Researcher: The target is 2-C-methyl-D-erythritol 4-phosphate cytidylyltransferase from Geodia barretti, and the design is a 64-residue minibinder.

Target sequence: MGGVDKTFAPLLGIPLIAHTLGRFESSPVIGEIVLVLAPDSVEHGRTLVAERGYKKVTQVCAGGERRQDSVRHGLHALTPCDLVMVHDGARPCVDSAMLERAARTAGEHGATVAGMPVKDTIKRVAADLVIEDTPERALLWQAQTPQVFGYDLLVEAHRVIEGDFTDDAAMVESLGNRVRMFEGSYENIKVTTASDLVIAEAFLEQLGLPQSHTRVGIGFDSHPLVPDRRLVLGGVEIPHDHGLEGHSDGDVLVHALMDSLLGAANLGDKGIHFPSSDPRYRDISSLLLLERVATLVKDAGWRVSNVDATMLAQTPRLGPFIQAMRERSATALGISPDRVSIKATTTDHLGFVGRSEGIAVCAVACIVSNGPGAN

Starting binder: MIILRLRPKFYRPNEEKFKEAIYRQIDVIVKARLKERGVEDEEEYKKAFKELFKEIASRYKIRE

The two are predicted to dock like this:
Amino acid sequence: MGGVDKTFAPLLGIPLIAHTLGRFESSPVIGEIVLVLAPDSVEHGRTLVAERGYKKVTQVCAGGERRQDSVRHGLHALTPCDLVMVHDGARPCVDSAMLERAARTAGEHGATVAGMPVKDTIKRVAADLVIEDTPERALLWQAQTPQVFGYDLLVEAHRVIEGDFTDDAAMVESLGNRVRMFEGSYENIKVTTASDLVIAEAFLEQLGLPQSHTRVGIGFDSHPLVPDRRLVLGGVEIPHDHGLEGHSDGDVLVHALMDSLLGAANLGDKGIHFPSSDPRYRDISSLLLLERVATLVKDAGWRVSNVDATMLAQTPRLGPFIQAMRERSATALGISPDRVSIKATTTDHLGFVGRSEGIAVCAVACIVSNGPGAN
Amino acid sequence: MIILRLRPKFYRPNEEKFKEAIYRQIDVIVKARLKERGVEDEEEYKKAFKELFKEIASRYKIRE
């Protein structure tokens, strides 16, 4: 992986390890997670865990020189239990069904390993690559993780066994304890190369593994231009001899943004939440209502990612005010102005907009969740 | 590496089979420890097995 720590390499926009942790965090089978990382990555891992809110992660600890040393360190950090599971952090495509099979098989047999039958004919070769024999393929399996063992057995194996082992199953086997394979999946690859990242992204998209969910909503609003009223758009008062008639301060841009966000979160429209008949909302700044909408969206389990709006207005010229509209809308939404796009266009004198009878706005909002929609 | 503790209700679909697997694990552990000490006494084995089983059963709520 070109000298970059693959543990944190981005995979569909988030670190590889975050996919793997998210799978365990959301699984009812898992009670506790210990994350073991290279010593110089431990603080990075702690920050990631805190930012993503993995409640089952109880410790992030430093590994050792060998894979088996890292497992041993993690075993001693884990709350003692009857069955322990070991999983490669670089296997992000583990799924819920596999975790359930692991638990069931371990419950019956005490020690089990995920795997799949080999696809290719396997050749045993000498150091000079001359073929020594061809083992019977029907009996050969590729070992994966998760691997599940009795906690005390695995701790004992790591205490007494000398020498290097490629997996924990081999250590347990060397003590004389039987280990049973269970069906993993061919998609449950270990990411070890840059090309593996590309393959893993494809599998994650196809397997429907837990990940962030995105929703999009649209909003549209229009208001008549009338004399003797202030023109407010995006929280900015614009010099003009007409203003917008309507609910609150008549801010049609903010109203469209509100509806796009509510629509994205499936919370209805602004009329449901701020009825025009309620005197509490008369003449209120629409930016305050937008703040309330942002809170409703957050309370529903979403974050605002970005918004994009187009104002349809023949007059007045709106260009000089767009940056201020962006900044005030961004503040109300609690996001960077870089995530707020606001544009204006005429309708080339066509229709009610072109006759300066009103202003219309179309808005789109994108929201993101790490929550319950991950199926 | 990720090290995980499972929730017990998801891995004990057959209590008798699980108990048998735990007995085999205790046997393997006790034999490894006694071998390390150079001990082959059957009474030491029985004592060590009983002690380890009590610890595991108490900690993990396994019935005898």

What is the site like?

Modeller: The binder's opening strand lies between two target strands, around Val34 and Met85, among hydrophobic side chains. Its helices cover a more polar surface that includes target Asp82, Asp152 and Glu156. The structures and all effects on binding are computed predictions, not measurements.

Researcher: What does I2L do?

Modeller: It ranks about the same, so the starting design remains the current lead. Leucine keeps this strand position's backbone hydrogen bond to target His87 and its packing against Thr20 and Phe24, while exchanging Ile17 and Gly89 for Leu21 and Ile33. Binder Met1 loses contact with target His87 and Asp88. The gains and losses may balance.

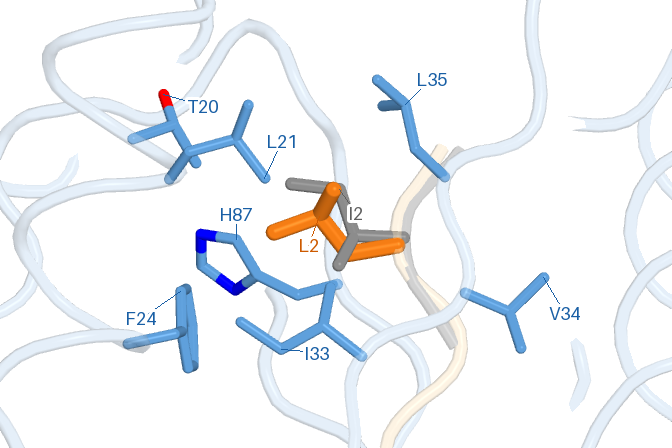
I2L, with the old side chain gray, the new one orange and target residues blue, including Thr20, Leu21, Phe24 and Ile33. Dashes in these pictures mark polar contacts in a single prediction; the text counts only contacts that most of the models share.

Researcher: And F10Y, in the binder's loop?

Modeller: This is a better predicted binder and becomes the current lead. Both rings rest against target Pro28 and Val29, so the contacts don't explain why the added hydroxyl helps.

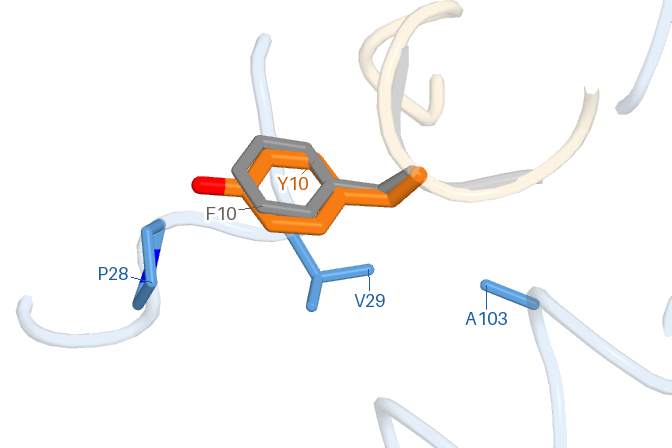
F10Y beside target Pro28, Val29 and Ala103.

Researcher: What about V28R with R59I, one in each helix?

Modeller: The pair ranks far worse and is dropped. Arg28 hydrogen-bonds to the target's Gly176 backbone, but gives up valine's packing against Leu153 and Leu175 and brings positive charge near Arg178. Ile59 loses arginine's salt bridge to target Asp152. Either substitution could be responsible.

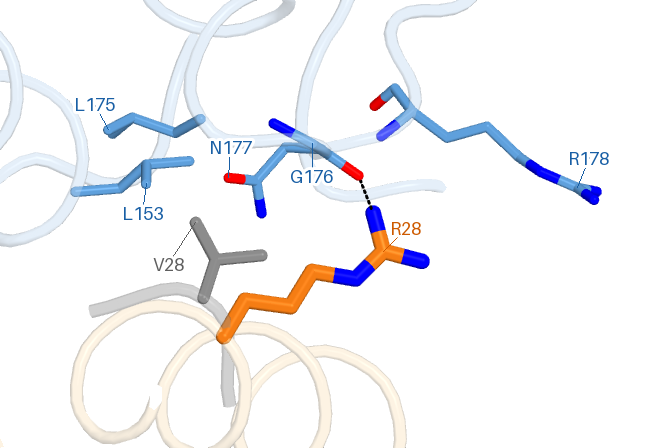
V28R with target Leu153, Leu175, Gly176 and Arg178.

Researcher: How does I2L fare with binder Tyr10 present?

Modeller: It ranks level with the current lead, which stays. Leucine again trades target Ile17 and Gly89 for Leu21 and Ile33, apparently an even exchange.

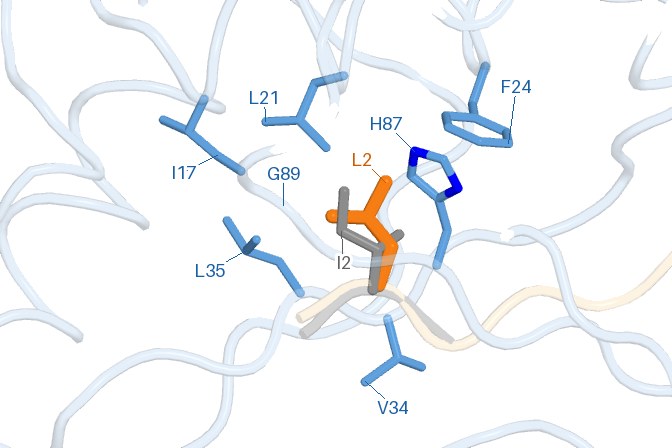
I2L among target Ile17, Leu21, Phe24 and Gly89.

Researcher: What happens with L4M and Y11S together?

Modeller: This variant is expected to be a stronger binder, and both substitutions carry forward. In the strand, Met4 touches target Phe24, Ile30, Ile33 and Met85, just as leucine does. In the loop, Ser11 loses tyrosine's hydrogen bond to target Asp82 and most of its packing, while binder Leu6 gains packing and a backbone hydrogen bond with target Leu83. Perhaps the smaller residue lets the strand settle, but this pair alone cannot assign credit.

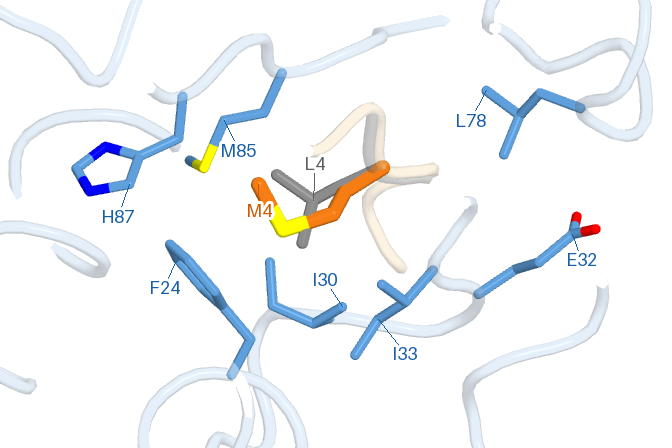
L4M with target Phe24, Ile30, Ile33 and Met85.

Researcher: And M1Q with F18Y?

Modeller: That ranks worse, so neither is kept. At the strand's tip, Gln1 hydrogen-bonds to target Arg67 and Asp88 but loses methionine's packing against Val71, His87 and Asp88. In the first helix, Tyr18 gains a hydrogen bond to target Asp82 but leaves Leu83. Both swap packing for polar contacts, which may not repay the cost of shedding water.

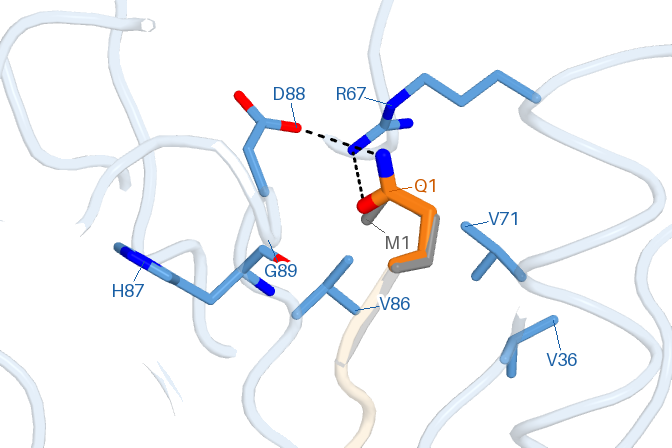
M1Q near target Arg67, Val71, His87 and Asp88.

Researcher: What does I2L do in the current lead?

Modeller: Predicted binding is essentially unchanged, and isoleucine stays. It already reaches target Leu21 here, so leucine adds only Ile33 while losing Ile17 and Gly89.

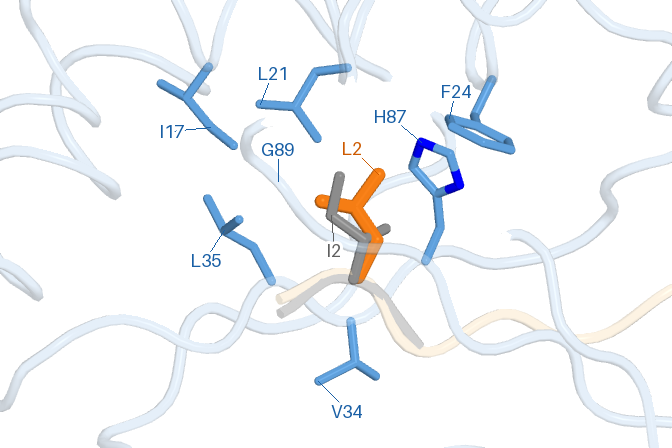
I2L alongside target Ile17, Leu21, Phe24 and His87.

Researcher: What about V28I, in the first helix?

Modeller: It is a poorer predicted binder, so valine remains. Both side chains touch target Leu153, Leu175 and Asn177. The extra carbon may fit awkwardly, but the contacts show no cause.

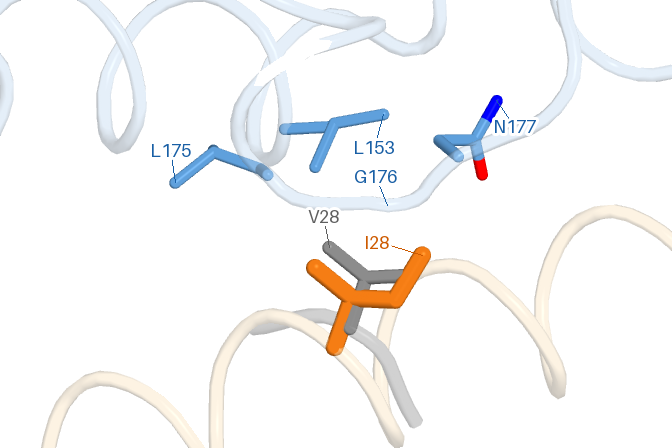
V28I beside target Leu153, Leu175 and Asn177.

Researcher: And Q25N, a turn away?

Modeller: This ranks better and becomes the current lead. The shorter amide stays against target Leu153 but hydrogen-bonds to Asn177 instead of the Gly110 backbone. Binder Ala21 now touches target His109, binder Arg24 bonds to the target's Glu108 backbone, and binder Val28 reaches target Gly176. That suggests a more closely seated helix.

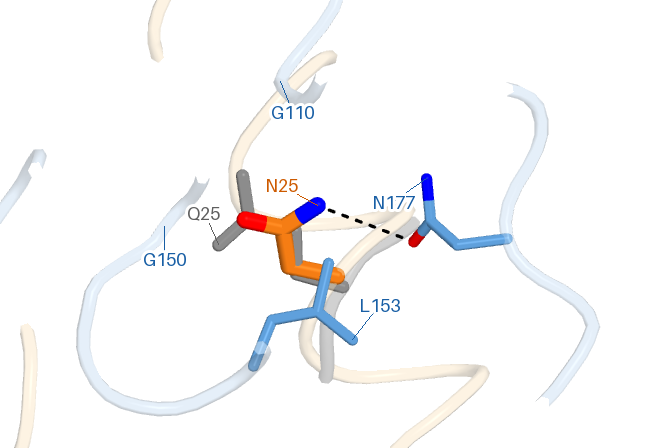
Q25N with target Gly110, Leu153 and Asn177.

Researcher: How does F18Y do alone?

Modeller: It is expected to be a weaker binder and is set aside. Tyrosine again gains a hydrogen bond to target Asp82 and loses Leu83, and the new contacts of binder Arg24 and Val28 disappear. Accommodating the hydroxyl may draw the ring away from useful hydrophobic packing.

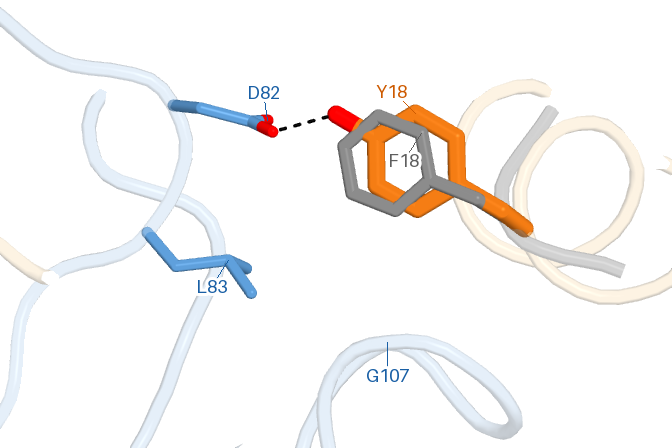
F18Y beside target Asp82, Leu83 and Gly107.

Researcher: What if M4L restores the strand's leucine?

Modeller: The ranking is about the same, and Met4 stays. Either residue fits against target Phe24, Ile30, Ile33 and Met85. This suggests Y11S accounts for the earlier pair's gain, although the background now includes Q25N.

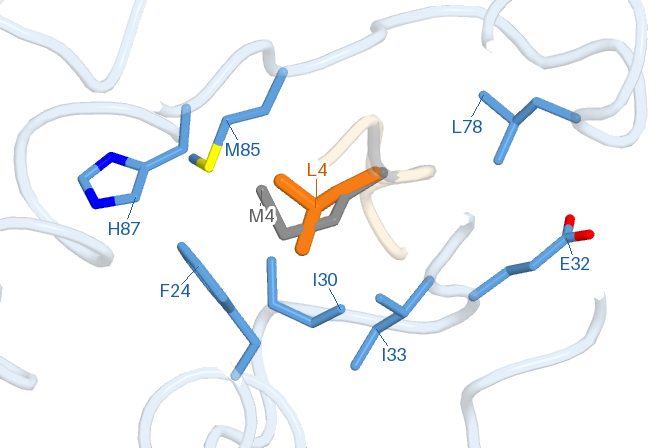
M4L among target Phe24, Ile30, Ile33 and Met85.

Researcher: And R5H, next along the strand?

Modeller: It is a comparable predicted binder, so the current lead stands. Histidine loses the salt bridge to target Glu32 but keeps the backbone hydrogen bonds to Gly31 and Glu32 and the packing against Leu78 and Cys81. Strand pairing and packing seem more important here than charge.

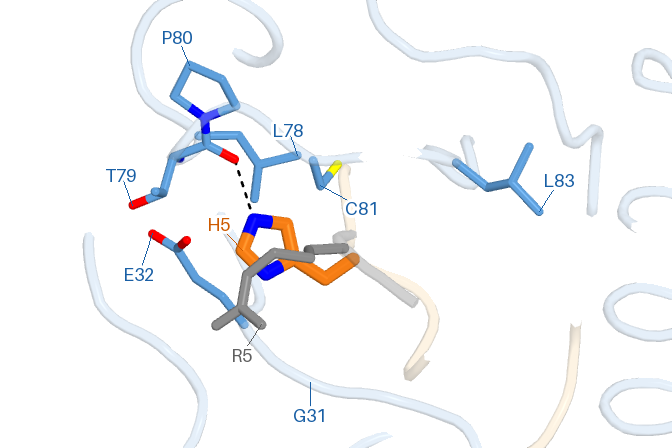
R5H with target Gly31, Glu32, Leu78 and Cys81.

Researcher: What comes of F18I with I56E?

Modeller: The variant ranks far worse and is discarded. Ile18 has no lasting contact, whereas phenylalanine reaches target Asp82, Leu83 and Gly107. In the second helix, Glu56 replaces packing against target Asp152 with a nearby like charge. Binder Arg12 also loses its salt bridge to target Asp82. Lost packing and repulsion could both contribute.

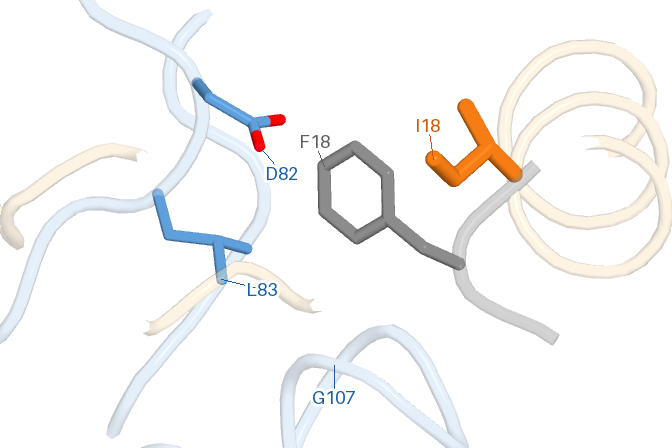
F18I with target Asp82, Leu83 and Gly107.

Researcher: What about I2L and M4L combined?

Modeller: Together they rank about even with the current lead, which is retained. Leu2 makes its familiar shift toward target Ile33, and Leu4 keeps methionine's partners. Both backbone hydrogen bonds persist, consistent with a pocket that tolerates similar hydrophobic shapes.

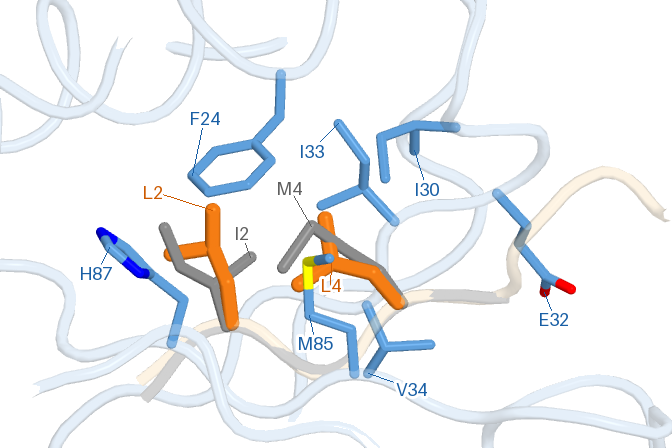
I2L and M4L near target Phe24, Ile33, Met85 and His87.

Researcher: And R33M, in the first helix?

Modeller: It is a far poorer predicted binder, so arginine stays. Methionine loses the packing and salt bridge with target Glu156 and finds no stable partner. The binder shifts, and its Arg7 and Tyr10 lose packing against target Val29. Binder Arg33 probably anchors the helix, despite the positive charge of target Arg159 nearby.

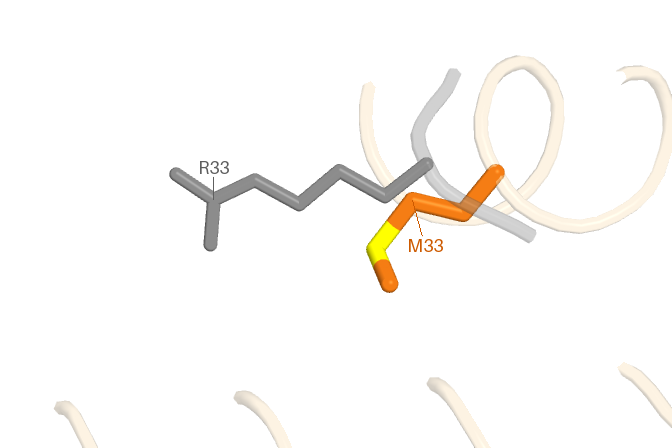
R33M, with the old binder laid onto the new pose and no target residue close enough to draw.

Researcher: Which design is best overall?

Modeller: The one carrying L4M, F10Y, Y11S and Q25N. It ranks far better than the start, and its interface is confidently predicted.

Final binder: MIIMRLRPKYSRPNEEKFKEAIYRNIDVIVKARLKERGVEDEEEYKKAFKELFKEIASRYKIRE

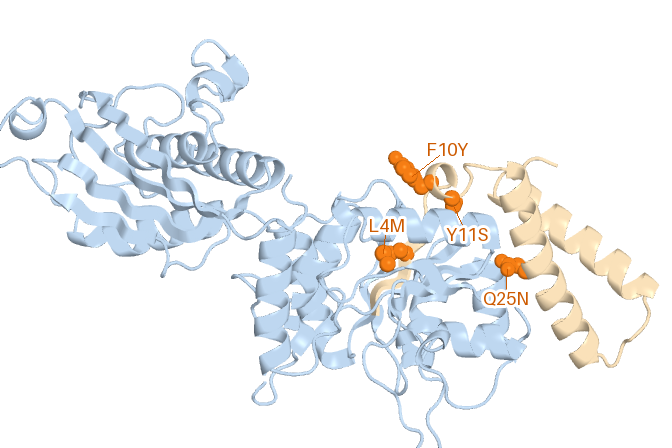
The final complex, with the target pale blue, the binder pale orange and side chains that differ from the start as orange spheres.

Researcher: What does this target want from a binder?

Modeller: The predictions favor a strand paired with both neighboring target strands, with hydrophobic side chains at binder positions 1 to 4 and 6. Position 2 accepts isoleucine or leucine, 4 accepts leucine or methionine, and 5 can do without its salt bridge. In the binder's loop, they favor tyrosine at 10 and probably serine at 11.

Along the first helix, they favor phenylalanine at 18, asparagine at 25, compact valine at 28 and arginine at 33 facing target Glu156. They argue against adding a hydroxyl at 18, enlarging 28 or removing the salt bridge at 33. Glutamine at 1, isoleucine at 18 or 59, and like charges beside target Asp152 or Arg178 also look unfavorable, though that evidence comes only from paired substitutions.